# Redesigning a minibinder against a bS18 alanine N-acetyltransferase

The binder covered a stretch of the target's β-strands and adjoining loops, where an exposed strand edge lay beside a mix of nonpolar and charged side chains. The target was the [ribosomal protein bS18]-alanine N-acetyltransferase of an unclassified Zixibacteria organism, or possibly one domain of it.

Target sequence: MNGLKIRPMHESDLAEIVQIEKETYSDPWSERMFLEHLNSPSSLDLVLEREGVIGFACTTVITGYMLAIDNFTIRKEERRKRWGASFLSRLIDAGRELKVTNFTLEVRESNLPAIRLYEKFRFKVCGRRKGYYHSPEEDALIMTREE

Starting binder, 74 residues: MEEKTKVFRFYINGKEVEVEVDPSVSPSTFPALLFQFFKDDPENEEAFLELAEEFGGVPEEFVEFFRRFFRRRR

Computed backbone of the complex, before any changes:
Amino acid sequence: MNGLKIRPMHESDLAEIVQIEKETYSDPWSERMFLEHLNSPSSLDLVLEREGVIGFACTTVITGYMLAIDNFTIRKEERRKRWGASFLSRLIDAGRELKVTNFTLEVRESNLPAIRLYEKFRFKVCGRRKGYYHSPEEDALIMTREE
Amino acid sequence: MEEKTKVFRFYINGKEVEVEVDPSVSPSTFPALLFQFFKDDPENEEAFLELAEEFGGVPEEFVEFFRRFFRRRR
Repeated sequence: MNGLKIRPMHESDLAEIVQIEKETYSDPWSERMFLEHLNSPSSLDLVLEREGVIGFACTTVITGYMLAIDNFTIRKEERRKRWGASFLSRLIDAGRELKVTNFTLEVRESNLPAIRLYEKFRFKVCGRRKGYYHSPEEDALIMTREE
Repeated sequence: MEEKTKVFRFYINGKEVEVEVDPSVSPSTFPALLFQFFKDDPENEEAFLELAEEFGGVPEEFVEFFRRFFRRRR
């Protein structure tokens, strides 16, 4: 790990996180949404860091039942794919330590790079929510990994 | 090739929502699916409980979590 660090998210990270979020998505979370998630007692929020924040994950955990990846974002495409796998592996390990039996997420059906990454980690499409995303409108695929 | 999904229709905030689910998923997946369907609609507990029964029920601890989660995510 050449200077790569995965650590808990802190409120002081939010300005940088919000900037990355806005650069990545057409329907970004607001700073308020990140702050509310961070302050939730059921959250497990992590930052991927190498000379600054290069990615982040906001997750909801029900100990013994599930870990939901509510937001999973990597800054650069080529590095995101490589660092994305390392980061996702750490989230899976964290969920397993908390005895979850299922991992779940939603993803735009057009986001093929993300879908391929999740499939590599044994996530499978198990559902679809019509018109879930906006700007543009698009279905969400629901993907799960069972333990 | 036959269609392999089950379609649920219910109301969230007065608007009909359609969700497609692979009927072959194991029971251990049902709480995660319910979470994804209702995480953004904290006032739709009735639809959540109705769909949970359709899936054959979920653990009471998970239901209590959802009630607390819905109240906190408003």

The binder's second strand and the following loop paired, backbone to backbone, with target C126, R128 and K130. Its first helix crossed the strands bearing target A68, T104 and I142, while its third helix lay against target I62, Y65 and P41. Every structure and effect described here came from computational prediction of the interface, not from measurement. Each step was compared with the parent sequence, meaning the best design up to that point.

## Step 1: S28T

S28T was predicted to be harmful, and the mutation was dropped. Binder S28, in the first helix, had only grazed target T101, N102 and E146. With threonine the binder could not be placed reliably. A branched side chain may have been awkward here, but such faint contacts explained little.

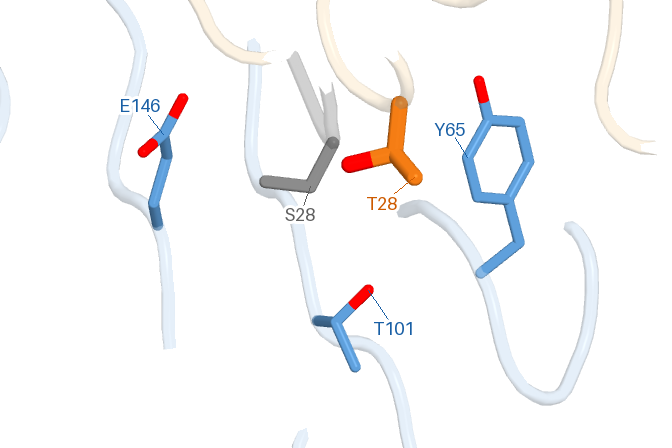
S28T near target Y65, T101 and E146, with the old side chain in gray, the new one in orange and target residues in blue. Each close-up shows one of several predicted models, with close polar atoms joined by dashes; the description keeps to bonds found in a majority of the models.

## Step 2: E20D, F35Q and F69W

With E20D, F35Q and F69W, predicted affinity fell sharply and no dependable pose emerged. Binder E20 had paired with target R128, binder F35 had rested on target T60, M66 and A68, and binder F69 had skimmed target T60. A polar glutamine on that largely nonpolar patch was a plausible cause, though the mutations were not separated.

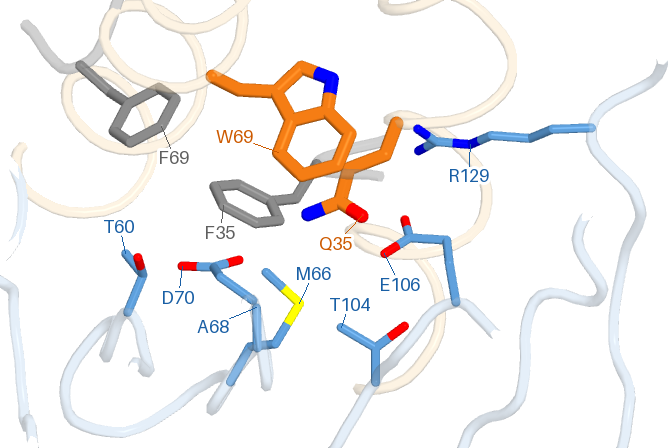
F35Q and F69W with target T60, M66, A68 and nearby residues.

## Step 3: F62V, F65K and F69Y

F62V, F65K and F69Y, all in the third helix, raised predicted affinity greatly, and this became the parent sequence. Binder V62 kept the contact with target Y65. Binder K65 still touched target I62, but also reached target Y65 and hydrogen-bonded to the backbone of target T63. Binder Y69 settled against target S42, T60 and I62, where phenylalanine had hardly engaged.

In the first helix, the backbones of binder S28 and A32 gained hydrogen bonds to target Y65. Side chains combining a nonpolar body with a polar tip may have suited this border of strand and loop, but no one mutation could take the credit.

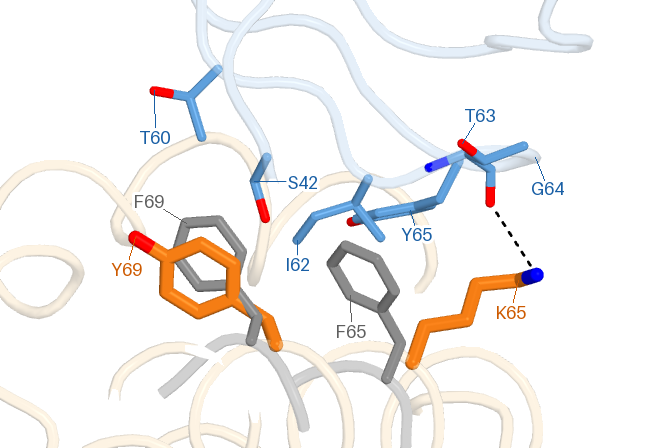
F65K and F69Y near target S42, T60, I62, T63 and Y65, with the old binder laid onto the new pose.

## Step 4: L33F, F37W and K39I

Together, L33F, F37W and K39I were predicted to be very harmful, and the binding mode became uncertain. In this first-helix stretch, binder L33 had contacted target C126 and I142, and binder F37 target R129, Y132 and I142. Enlarging both may have crowded their shared surface, while isoleucine could not keep binder K39's salt bridge to target D70.

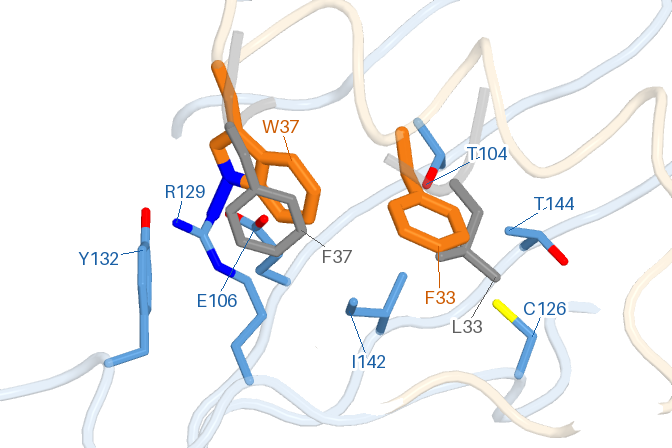
L33F and F37W among target C126, R129, Y132 and I142.

## Step 5: F66H

F66H caused a steep fall in predicted affinity and left no trustworthy pose. Binder F66, in the third helix, had nestled against target I62, Y65 and M66. Histidine's smaller, more polar ring was probably a poor partner for that hydrophobic cluster.

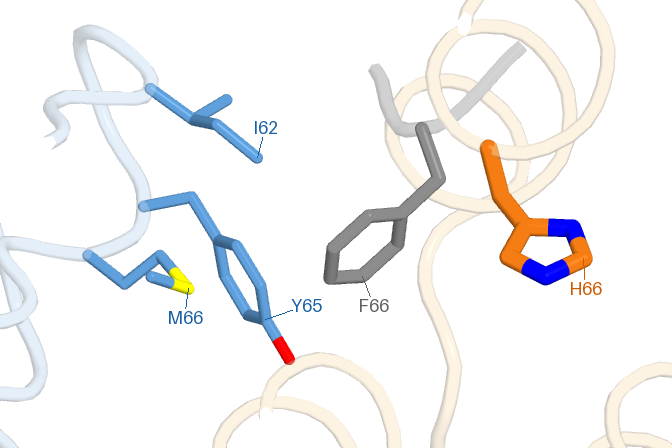
F66H beside target I62, Y65 and M66.

## Step 6: V25E, F37A and R72K

Predicted affinity dropped heavily with V25E, F37A and R72K. Binder E25 lost valine's loop contact with target C126, binder A37 only brushed target R129, and binder K72 stayed against target P41. The strand pairing at target C126 and R128 also broke. A charge beside that strand edge may have disturbed it, although the other mutations could have contributed.

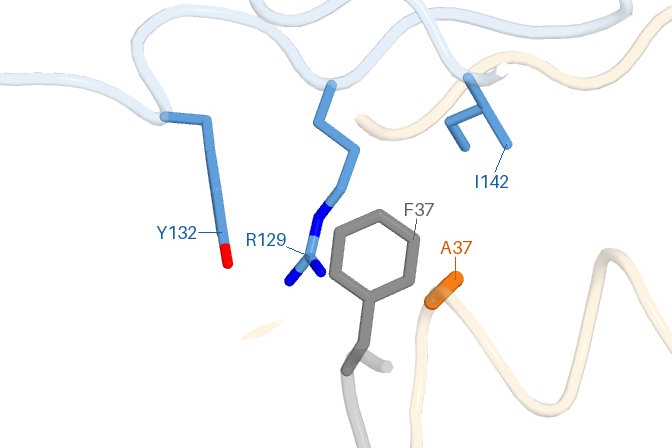
F37A with target R129, Y132 and I142.

## Step 7: V19T

V19T was predicted to be harmless but brought no gain, so the parent sequence stayed. On the binder's pairing strand, valine had leaned against target R129, whereas the similarly shaped threonine hydrogen-bonded to the backbone of target R128. The exchange appeared to be an even one.

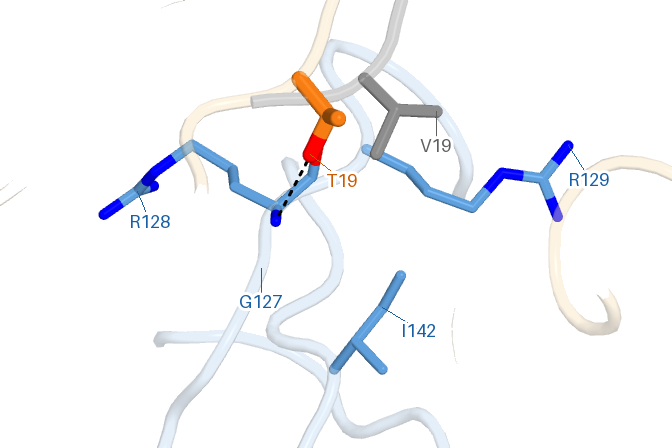
V19T beside target G127, R128, R129 and I142.

## Step 8: K39V

K39V on its own was predicted to be severely harmful. Binder K39 had formed a salt bridge with target D70, and the short, uncharged valine found no consistent partner. A new salt bridge from binder D40 to target R129 did not compensate, suggesting that the positive charge reaching the target aspartate mattered.

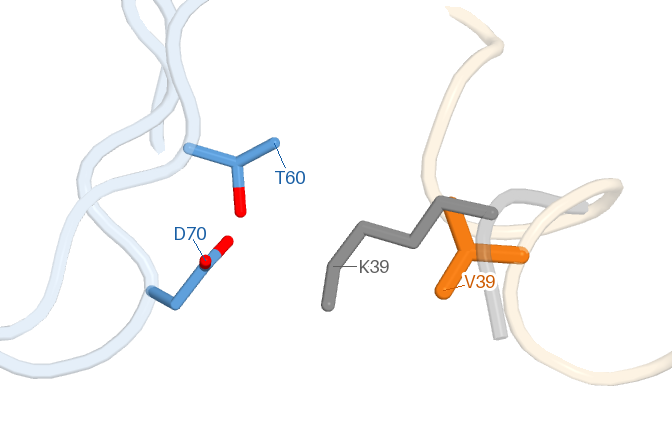
K39V near target T60 and D70.

## Step 9: V19L, A32L and L33I

V19L, A32L and L33I left predicted affinity about level and were not kept. Binder L19 made only glancing contacts. Binder L32 lost target Y65 but reached target T104, and binder I33 traded target C126 for T144 while retaining I142. These nonpolar exchanges seemed to redistribute the packing without improving it.

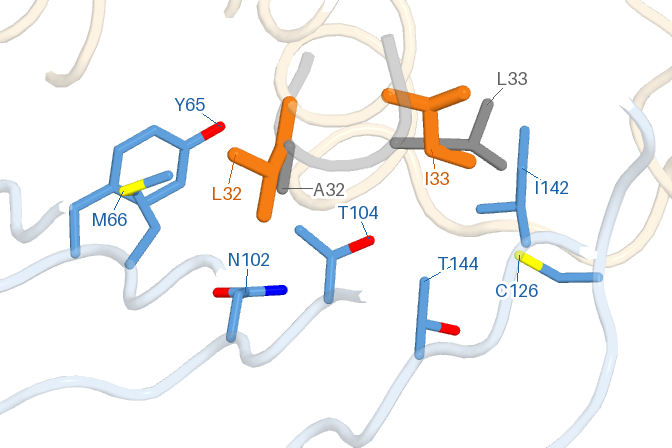
A32L and L33I with target Y65, M66, T104, C126, I142 and T144.

## Step 10: A32G

Predicted affinity fell with A32G. The glycine kept the binder's backbone hydrogen bond to target Y65, but alanine's packing against target Y65, M66 and N102 disappeared. Even a methyl group apparently filled useful space, and glycine may also have loosened the first helix.

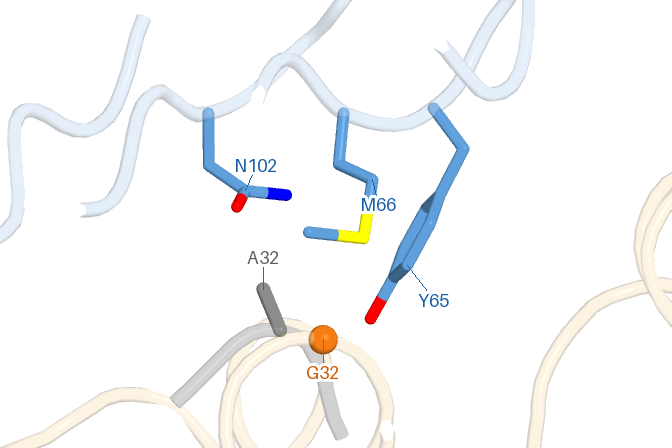
A32G facing target Y65, M66 and N102.

## Step 11: F66E

F66E was predicted to be strongly harmful. The binder's pose shifted, and glutamate made no lasting contact where phenylalanine had met target I62, Y65 and M66. Burying a carboxylate among those residues would probably have been costly, consistent with the histidine result.

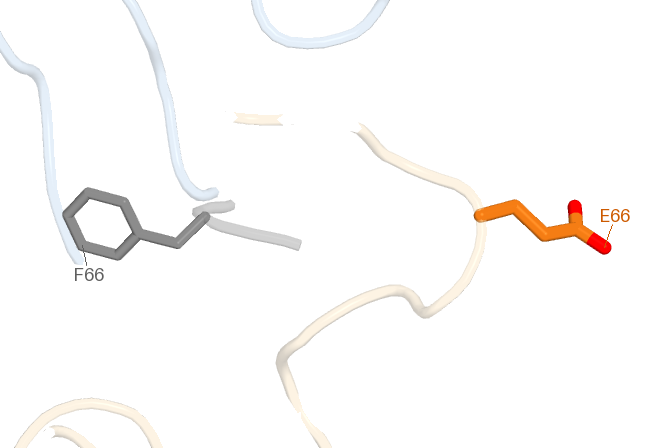
F66E, with the old binder laid onto the new pose and no target residue close enough to be drawn.

## Step 12: R72Y

R72Y made no real difference to predicted affinity and was not carried forward. Near the binder's C-terminus, arginine had touched target P41. Tyrosine extended the contact to target N39 and S40 and hydrogen-bonded to the N39 backbone. These additions may have been too peripheral to matter, or offset by losses elsewhere.

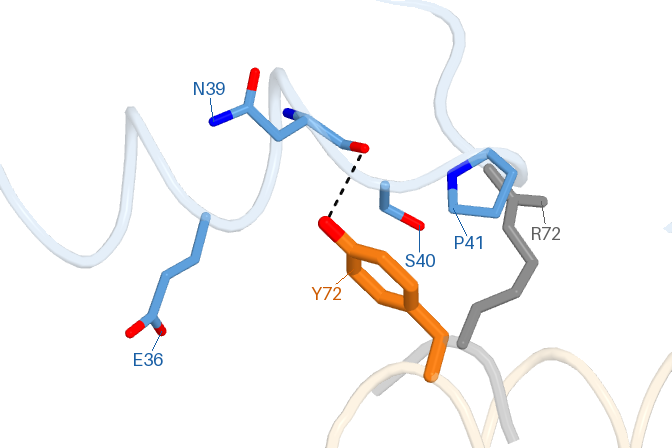
R72Y near target E36, N39, S40 and P41, with the old binder laid onto the new pose.

## Step 13: V62M

V62M lowered predicted affinity dramatically. Binder M62 still touched target Y65, as valine had, and added target G64, so local contacts did not explain the fall. Several contacts vanished elsewhere, including binder F35 with target I62, hinting that the longer, flexible side chain altered how the binder sat.

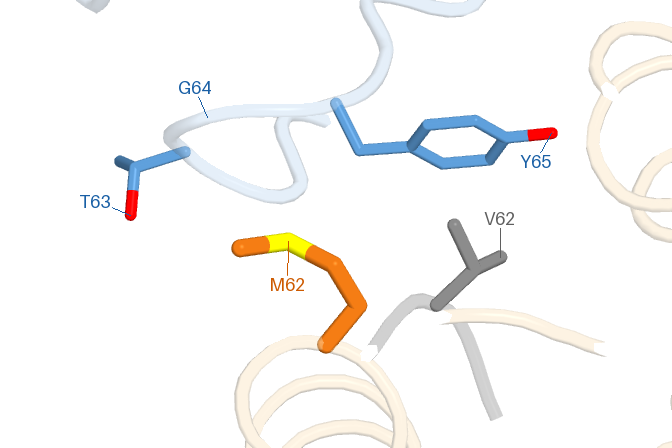
V62M beside target T63, G64 and Y65.

## Step 14: F66Y

Despite adding only a hydroxyl, F66Y was predicted to be highly harmful. The binder's ring still met target I62, Y65 and M66, but binder A32 lost both its hydrogen bond and its packing with target Y65. Taken with histidine and glutamate, this suggested a site that disfavored polar groups.

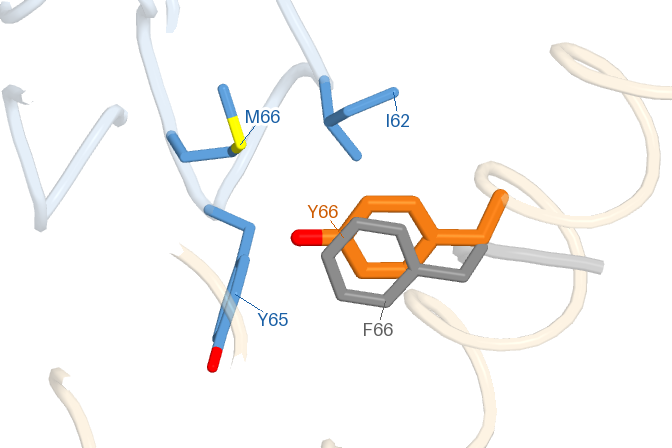
F66Y against target I62, Y65 and M66.

## Step 15: E20Q, V25E and S28P

E20Q, V25E and S28P sent predicted affinity far down, with no credible placement of the binder. Binder E20 had paired with target R128, binder V25 had covered target C126, and the backbone of binder S28 had bonded to target Y65. Lost charge complementarity, a charge in a packed spot or proline's rigid backbone could each have been responsible.

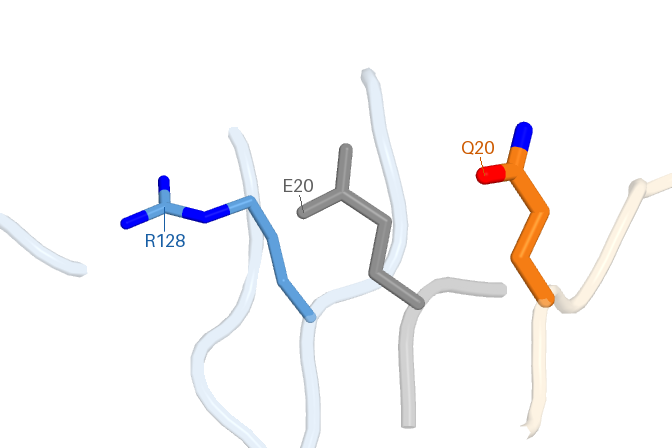
E20Q near target R128, with the variant laid onto the earlier design's pose.

## Step 16: K65R

K65R was predicted to be harmful, although it preserved the charge. Binder R65 kept the hydrogen bond to the backbone of target T63, but lay against that residue and gave up target I62 and Y65. Lysine's slimmer chain seemed to combine packing and bonding better.

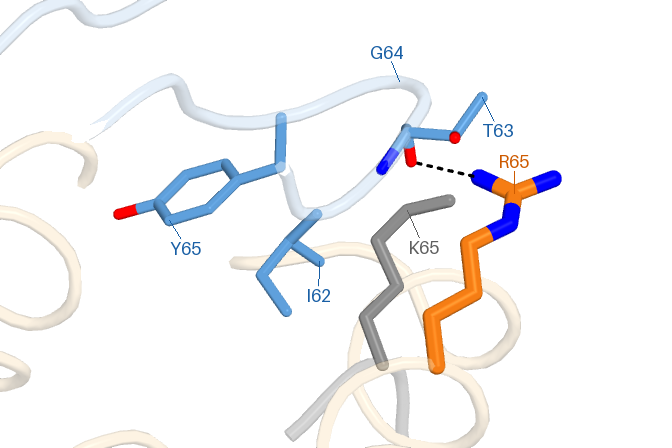
K65R with target I62, T63, G64 and Y65.

## Step 17: D22A

With D22A, predicted affinity declined. This binder loop residue kept both its backbone pairing and its packing with target C126, leaving the loss unexplained by its contacts. Aspartate may have helped shape the loop, as it often does.

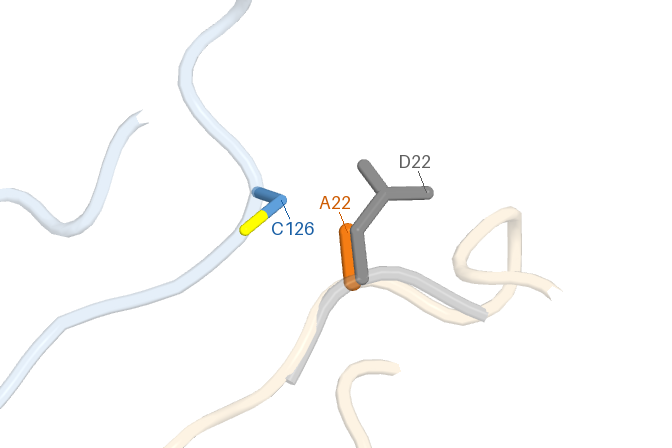
D22A next to target C126.

## Step 18: F37V

F37V was predicted to be helpful and was kept. Binder F37 had pressed against target R129, Y132 and I142, whereas valine only grazed R129 and I142. Removing bulk may have let the first helix settle, as binder S26 and S28 gained hydrogen bonds to target E146 and binder T29 met target T144. Those contacts had also appeared in less favorable variants, so they were not a full explanation.

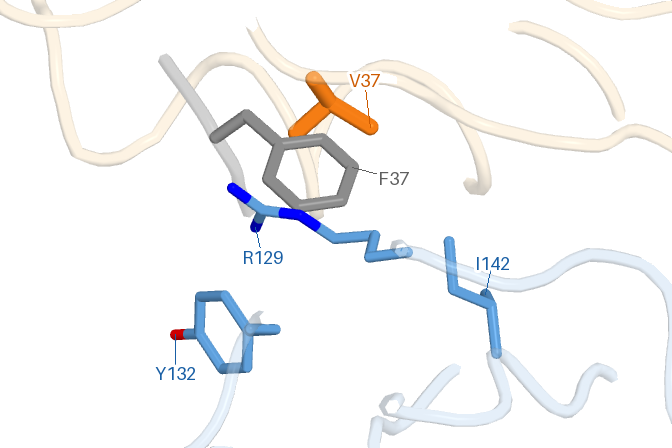
F37V with target R129, Y132 and I142.

## The final design

The best design carried F37V, F62V, F65K and F69Y. Its predicted affinity was far above that of the starting binder, and its interface was modelled with confidence.

Final sequence: MEEKTKVFRFYINGKEVEVEVDPSVSPSTFPALLFQVFKDDPENEEAFLELAEEFGGVPEEVVEKFRRYFRRRR

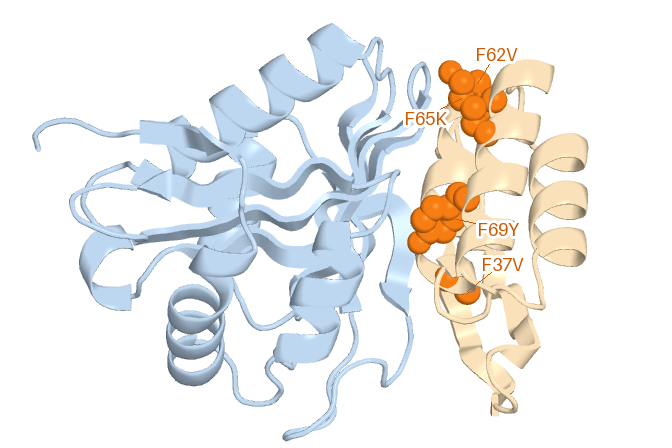
The final complex, with the target in pale blue, the binder in pale orange and side chains that differ from the start as orange spheres.

## What this target wanted from a binder

The predictions favored a hydrophobic center around target I62, Y65 and M66. Binder position 66 needed phenylalanine over every more polar replacement tried, position 62 preferred valine to methionine, and position 32 benefited from at least a methyl group. Alongside these, the favored design placed binder F35 over target T60, M66 and A68, and binder Y69 against target S42, T60 and I62.

Around that center, the models favored lysine at binder position 39 for target D70, and lysine over arginine at position 65 for the target T63 backbone. Binder E18, E20 and D22 paired with the target's strand edge, with aspartate preferred to alanine at 22. Binder Q36 hydrogen-bonded to target T104, and binder S26, S28 and T29 to target E146.

Binder positions 19 and 72 tolerated change, and position 37 did better with valine than phenylalanine despite touching less. The predictions argued against polarity at binder position 66, glycine at 32, threonine at 28, methionine at 62 and loss of the lysine at 39, and, less certainly, against an acid at 25.